# Fitting a minibinder around a phenylalanine on a pyridoxamine 5'-phosphate oxidase domain

A phenylalanine on one of the target's strands sat at the heart of this site, met by side chains from two helices of an 81-residue minibinder. The target was a pyridoxamine 5'-phosphate oxidase N-terminal domain-containing protein from Candidatus Nitrosocosmicus sp. SS. Every structure and outcome here reflects how a computer model saw the interface, and none was measured in a laboratory.

Target sequence: MIKFFINNSCLGFHVINLFDTNVIRLLEGENIASLATISPRGNPQVSAVWVDFDSDHNILINTALGRQKERNTRSNKKVALSIVNRLNSYETVTISGLVIDRITKNALLHFDKLSQKYLHISKYPLHQARVDRVILKIRPLKVNYTLIPLQVN

Starting binder: SIQEAADDARVDFAWGLLDAVSAGKEYDDRGIRAASEEALEQVLRATGISPAAVAGQVETLVRQLEAYLRSLLPDIERGNR

Folding the sequences together gives this model.
Amino acid sequence: MIKFFINNSCLGFHVINLFDTNVIRLLEGENIASLATISPRGNPQVSAVWVDFDSDHNILINTALGRQKERNTRSNKKVALSIVNRLNSYETVTISGLVIDRITKNALLHFDKLSQKYLHISKYPLHQARVDRVILKIRPLKVNYTLIPLQVN
Amino acid sequence: SIQEAADDARVDFAWGLLDAVSAGKEYDDRGIRAASEEALEQVLRATGISPAAVAGQVETLVRQLEAYLRSLLPDIERGNR
Repeated sequence: MIKFFINNSCLGFHVINLFDTNVIRLLEGENIASLATISPRGNPQVSAVWVDFDSDHNILINTALGRQKERNTRSNKKVALSIVNRLNSYETVTISGLVIDRITKNALLHFDKLSQKYLHISKYPLHQARVDRVILKIRPLKVNYTLIPLQVN
Repeated sequence: SIQEAADDARVDFAWGLLDAVSAGKEYDDRGIRAASEEALEQVLRATGISPAAVAGQVETLVRQLEAYLRSLLPDIERGNR
């Protein structure tokens, strides 16, 4: 990822290859994300998803072949993601990105990894959901972390 | 903010690059240079920064955008397969 900067009369673009600490914390937490996709006719769709990321800081979404979010990303690679901290609804991460790969290798193992993260079980129990898993790999184009401070007295 | 306007323009450019590649456009070194110059123009327009204000930095800024496009194009092509 690359960002424009202005610093003491110097303009430039610098590479930001890594999520910052606050973004990582929300991605690693048990937070449910909302994934936005675009249908072949240009219509928006939003769905709840589990979220993961790889060492290159691409986003990984596990889904089933044939679901609308999966079908939509076949023809339109443009996606957006919103992650809200489940313990503080005013702490969020939003990501705009591109689907850059569709991975079936070890997609079931990845689904079980996410089951451990979100459900605290080693293996997702429902057989039908274990069939035809795919990982959508999303390159971030823009990442925004927001914390709206709330004062409670 | 200027930072937000620049980031939005860069993202819009990246999505436009996806559209062009999906429509069959191929990029060689001259094409990447031209696209990088266009990206810089879009960022300057979105931020209100005068081209004159960056005249001494144009080559550096364009080379940074070229590196970005060279990293992005293989990912777009892989995603389209």

That phenylalanine, F13, formed a hydrophobic patch with the target's F4 and L11. A second patch, around the target's L98 and L141, was ringed by K77, K78, R139 and K142. Each round edited the best binder so far, called the reference, and was compared with it.

## The two ends of the binder

Round 1 made I2Q+A6R+L40Q. In helix 1, the binder's I2 had rested on the target's I6, and A6 on its F4; L40 in helix 2 had grazed target F13. Predicted binding was greatly reduced. No reliable pose emerged. Arginine may have been too bulky for the alanine's place, but the edits could not be separated.

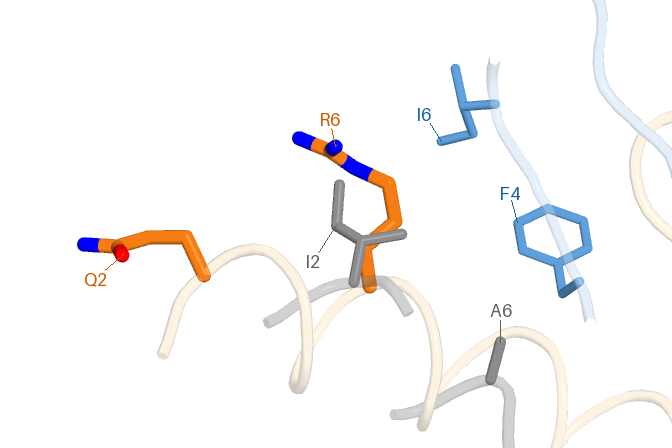
I2Q+A6R laid onto the earlier pose near target F4 and I6, with old side chains gray, new ones orange and target residues blue. Here and below, any dashes link polar atoms that lie close in one sampled model; only those that persist from model to model count as bonds in the text.

Round 2 tried G79A at the end of helix 4, where the glycine's backbone had hydrogen-bonded to target K77 and to the backbone of target I100. The result was a predicted loss. Alanine leaned on K77 but made neither bond, suggesting that even a methyl group hindered the close backbone approach.

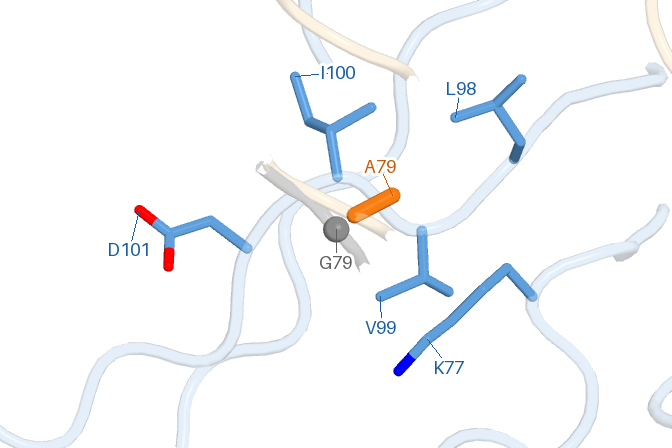
G79A beside target K77, L98 and I100.

Round 3 combined D19Q+Q57L+G79R. Besides that glycine, it replaced the binder's D19, salt-bridged to target K78, and its loop residue Q57, which lay against target L11 and hydrogen-bonded to its backbone. This was a far poorer predicted binder. It had no trustworthy pose, perhaps because polar anchors had been altered across the whole site.

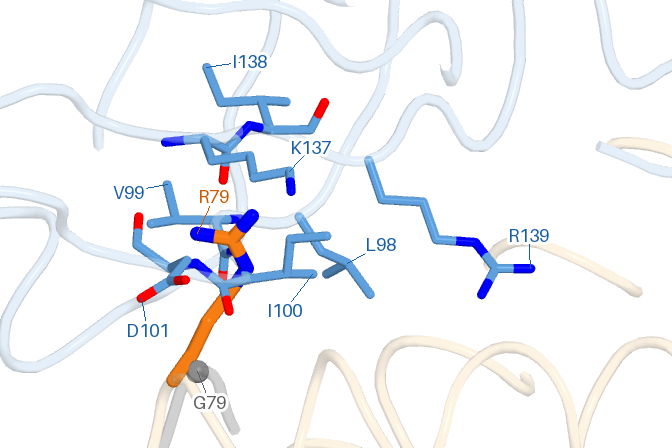
G79R laid onto the earlier pose near target I100, D101 and R139.

Round 4 introduced V11P+D75S+I76H. The binder's V11 had touched target L141 and K142, D75 had met target I100 and paired with R139, and I76 had covered target L98. A large predicted loss followed. The complex could not be placed with confidence. Proline tends to disrupt helices and serine cannot form a salt bridge, so several causes were plausible.

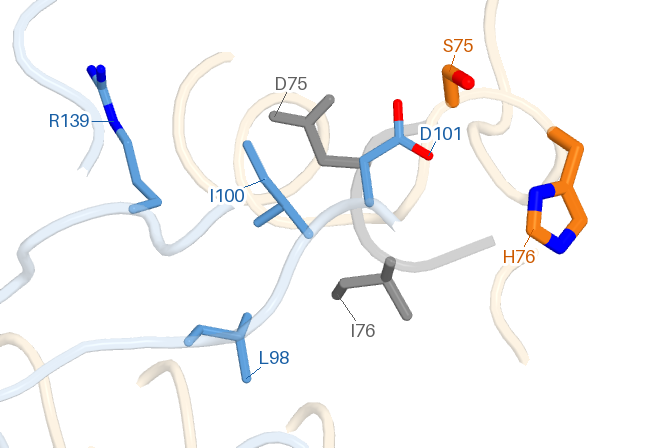
D75S+I76H near target L98, I100 and R139.

Round 5 tested I76L alone, exchanging the helix 4 isoleucine on target L98 for its isomer. Predicted binding fell sharply. Leucine only brushed L98, and the binder's R78 lost contact with target D101. Shape apparently mattered as well as hydrophobicity: isoleucine branches closer to the backbone, which may have seated this end of the helix.

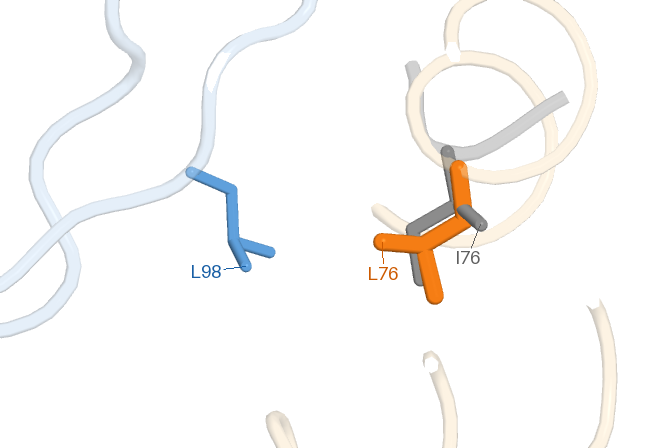
I76L next to target L98.

## The target's strands and their charged rim

Round 6 made Q57V, replacing the loop glutamine that had both covered target L11 and bonded to its backbone. The edit was predicted to diminish binding severely. No dependable pose remained. Neither valine nor the earlier leucine could offer a side-chain hydrogen bond, so that bond probably helped locate the binder on the strand.

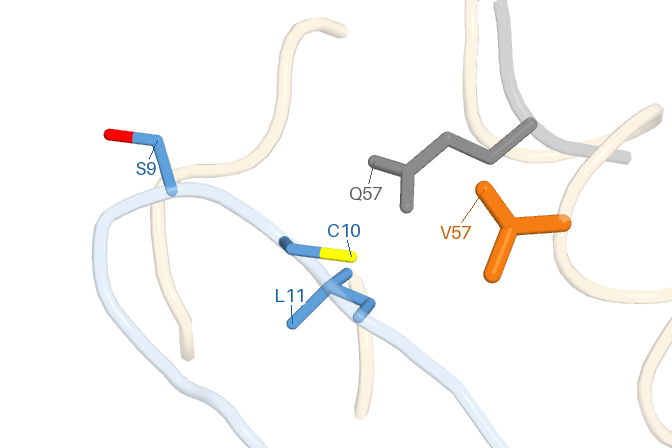
Q57V laid onto the earlier pose near target S9, C10 and L11.

Round 7 brought L61R+Q64Y+I76L to helix 4. The binder's L61 had lain across target L11, G12 and F13, Q64 had touched F13 and bonded to its backbone, and I76 had sat on target L98. Predicted binding was much reduced. The pose shifted, with R61 skimming target F5, I6 and N7, Y64 hardly reaching F13, and L76 again loose on L98. A charge probably suited the hydrophobic patch poorly, although I76L had been costly by itself.

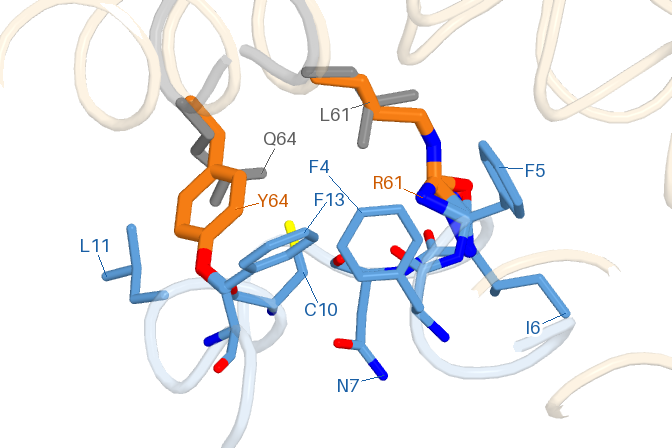
L61R+Q64Y near target F5, I6, N7, L11 and F13.

Round 8 tried S71K in helix 4, where serine had hydrogen-bonded to target R139 through both backbone and side chain. It gave a poorer predicted binder. Lysine merely grazed target V15, while the binder's L72 and D75 stopped packing on R139 and its R78 left target D101. A long, positive side chain likely disturbed the cluster around that target arginine.

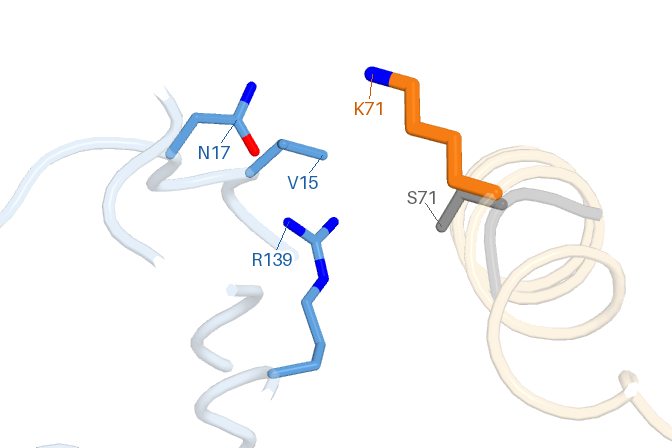
S71K near target V15, N17 and R139.

Round 9 changed the helix 4 arginine lying against target D101, with R78H. Predicted binding was essentially unchanged, and the reference was retained. Histidine kept the contact and hydrogen-bonded to D101, so a polar side chain reaching the aspartate seemed to suffice.

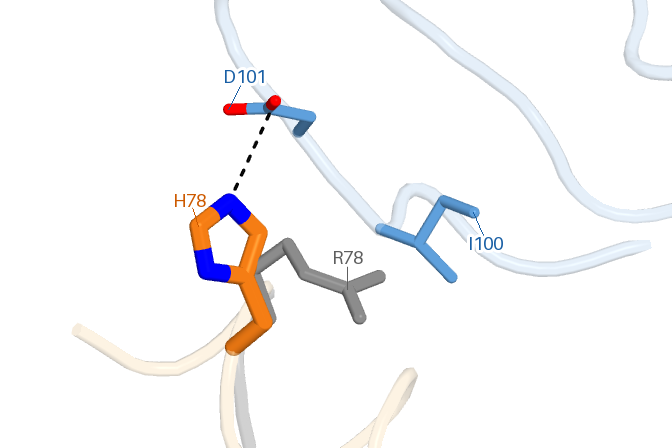
R78H beside target I100 and D101.

Round 10 made D7V in helix 1. The aspartate had only lightly touched target I2, K3, F4 and K142. The predicted loss was large. No convincing pose was found, which such faint contacts did not explain. A negative charge may have been useful near two target lysines, and valine is also a weak helix former.

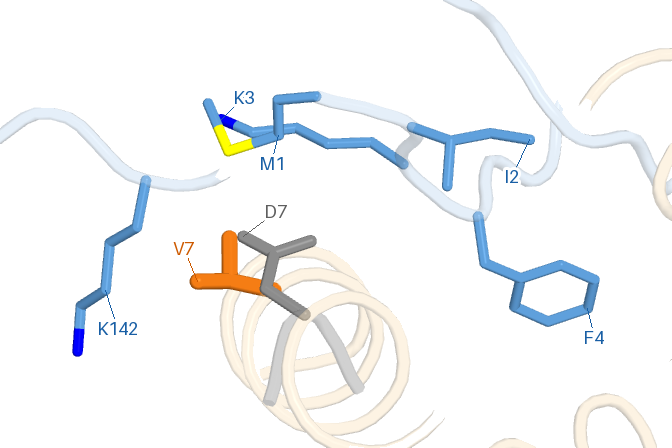
D7V near target I2, K3, F4 and K142.

Round 11 tested Q64M, at the glutamine that had packed on target F13 and bonded to its backbone. Predicted binding stayed about level, and the edit was not adopted. Methionine met target I2 in a shifted pose. The binder's A6 moved from target F4 to L11, its Q3 bonded to the backbone of target G12, and its R10 left target I2. New contacts apparently offset those lost.

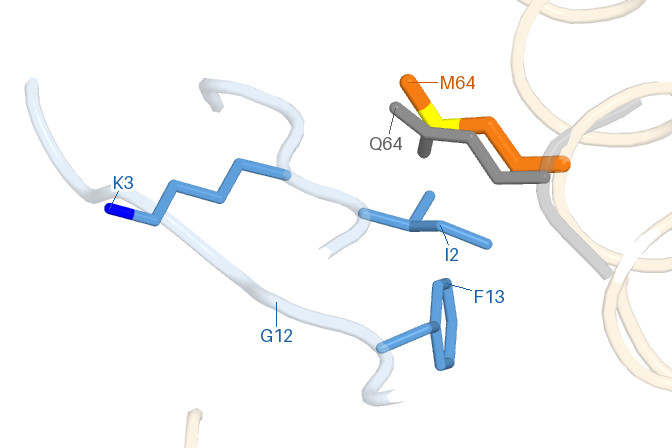
Q64M near target I2, G12 and F13.

## Helix 1 and the length of helix 4

Round 12 placed R10L+V11M+A23R in helix 1. The binder's R10 had packed on target I2 and bonded to the backbones of target I2 and L141; V11 had touched target L141 and K142, and A23 had no steady partner. Predicted binding dropped steeply. Without a credible pose the cause stayed uncertain, though methionine may have crowded the valine's space.

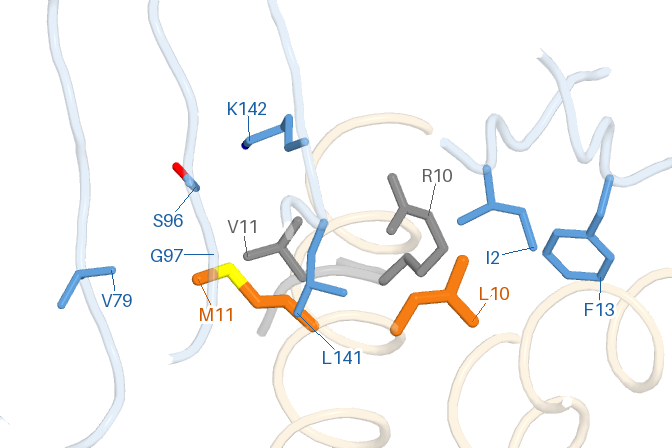
R10L+V11M near target I2, F13, L141 and K142.

Round 13 made V58R in helix 4, at a position with no lasting target contact. Predicted binding was improved, and this design became the reference. Arginine had no steady target contact either, so the contacts did not account for the gain. Its greater preference for helices might have steadied the binder.

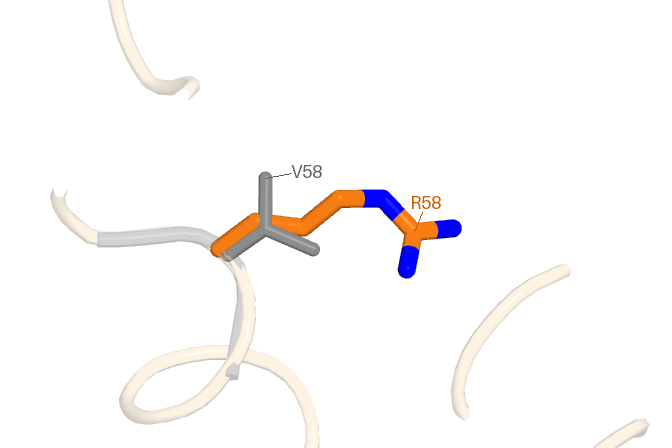
V58R, with no target residue close enough to be drawn.

Round 14 added D7L+L65A+D75I. The binder's D7 had brushed target K3, F4 and K142, L65 had packed on target F13, and D75 had touched target I100 and formed a salt bridge with R139. The variant was a much poorer predicted binder. In a displaced pose, L7 met K142, A65 still touched F13, and I75 kept I100 but lost R139. Removing acids from a positively charged rim was a plausible cause.

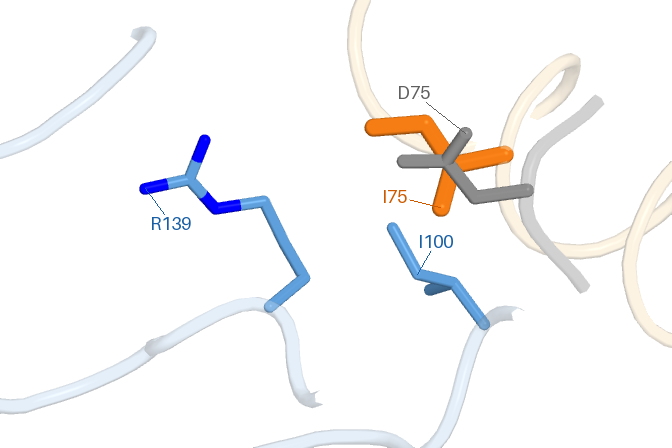
D75I beside target I100 and R139.

Round 15 made I2Q+R10L+W15F in helix 1. The binder's I2 had rested on target I6, R10 had touched target I2 and bonded to the backbones of target I2 and L141, and W15 had lain against target K78, S96 and L141. Together they were predicted to boost binding, and all were carried forward alongside V58R.

The binder's Q2 stayed on target I6, L10 packed on target I2 and F13, and F15 met target K78, L98 and L141. Elsewhere, its D7 gained a salt bridge with target K3 and its L40 settled onto F13. Closer hydrophobic packing may have outweighed the lost hydrogen bonds, but no single edit could take the credit. I2Q and R10L had each appeared in a losing combination, showing how little a group's result says about one member.

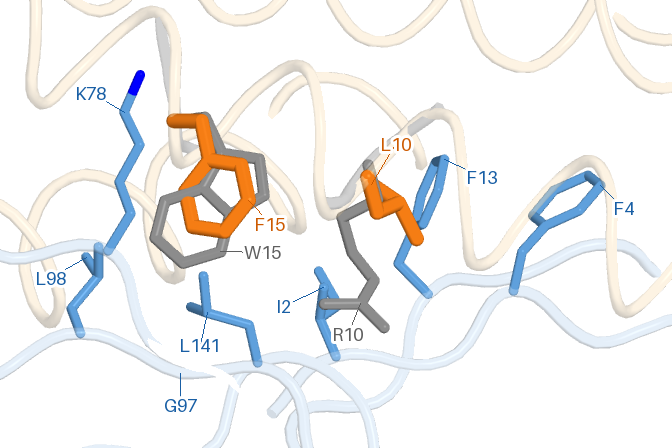
W15F+R10L near target I2, F13, K78, L98 and L141.

## The flanks of the hydrophobic patches

Round 16 tried L10M+Y68I+R78N. The binder's L10 had touched target I2 and F13, Y68 target I2 and V15, and R78 target D101. This brought a heavy predicted loss. M10 kept the same partners, I68 added target F13 and H14, and N78 traded D101 for a bond to the backbone of target I100. The binder's D75 also stopped packing on target R139, so the extra contacts may have come at the expense of the end of helix 4.

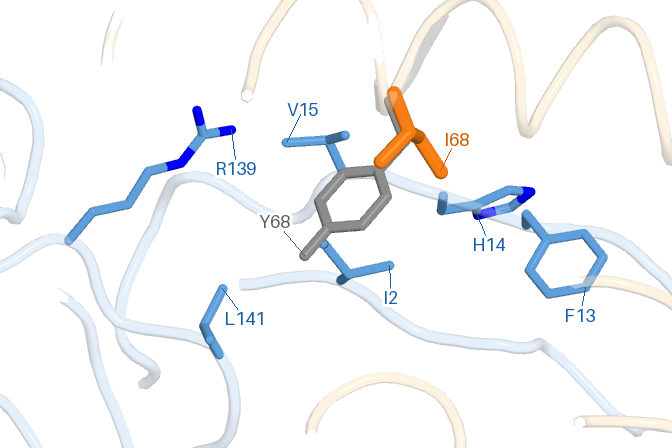
Y68I near target I2, F13, H14 and V15.

Round 17 combined D7V+L40M+R78I. The binder's D7 had paired with target K3 and touched K142, L40 had packed on target F13, and R78 on target D101. Predicted binding was strongly reduced. V7 touched target I2, K3 and K142 without a salt bridge, and neither M40 nor I78 held a steady contact. The result echoed D7V alone, though any of the edits could have contributed.

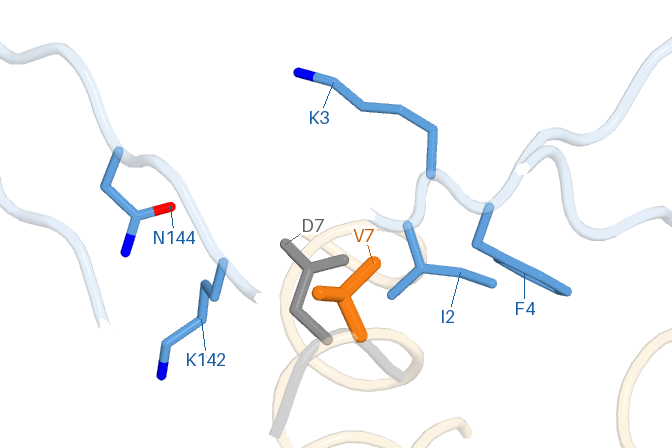
D7V near target I2, K3 and K142.

Round 18 made D19K+L65A+L72F. The binder's D19 had formed a salt bridge with target K78, L65 had sat on target F13, and L72 on target R139. These edits were predicted to diminish binding considerably. K19 found no stable partner, A65 remained on F13, and F72 met target L141 instead. The binder's L18 also left K78, consistent with repulsion between the lysines, although the charge reversal was not tested alone.

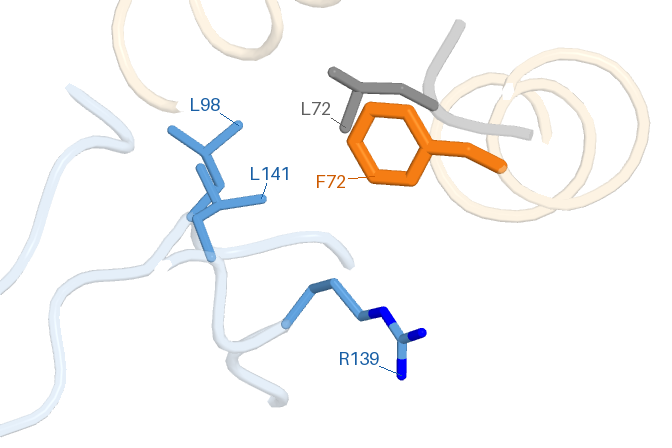
L72F near target L98, R139 and L141.

Round 19 tested R78V, replacing the arginine against target D101. Predicted binding was reduced. Valine barely reached target I100 and missed D101. Since histidine had kept that contact, while asparagine and isoleucine had not, reaching the aspartate seemed to be this position's job.

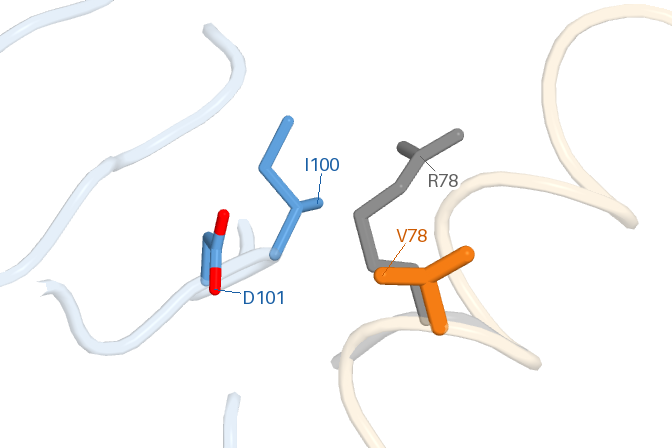
R78V near target I100 and D101.

## The interface as a whole

The best design came from round 15 and carried I2Q+R10L+W15F+V58R. It was a far better predicted binder than the start, with a confidently modelled interface.

Final binder: SQQEAADDALVDFAFGLLDAVSAGKEYDDRGIRAASEEALEQVLRATGISPAAVAGQRETLVRQLEAYLRSLLPDIERGNR

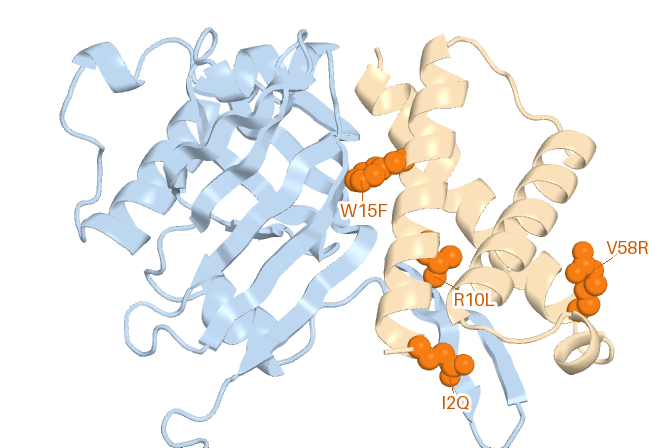
The final complex, with the target pale blue, the binder pale orange and side chains that differ from the start as orange spheres.

The predictions favored hydrophobic cover for both target patches. Binder L10, L40, V43, L61 and L65 surrounded target F13, with A6 and I49 on target F4. Binder V11, A14, F15, L18 and I76 covered target L98 and L141. Much of this packing was never tested singly, but position 76 clearly preferred isoleucine to leucine.

Around those patches, the predictions favored acids at binder positions 7, 8, 19 and 75, facing target K3, K142, K78 and R139 respectively. They also favored glutamine at 57 for the backbone of target L11, serine at 71 for target R139, arginine or histidine at 78 for target D101, and glycine at 79 for a close backbone approach. Arginine was preferred to valine at 58, away from the target. The changes they argued against were swapping the rim's acids or the glutamine at 57 for hydrophobic residues, placing lysine beside the target's positive charges, and adding a side chain at 79.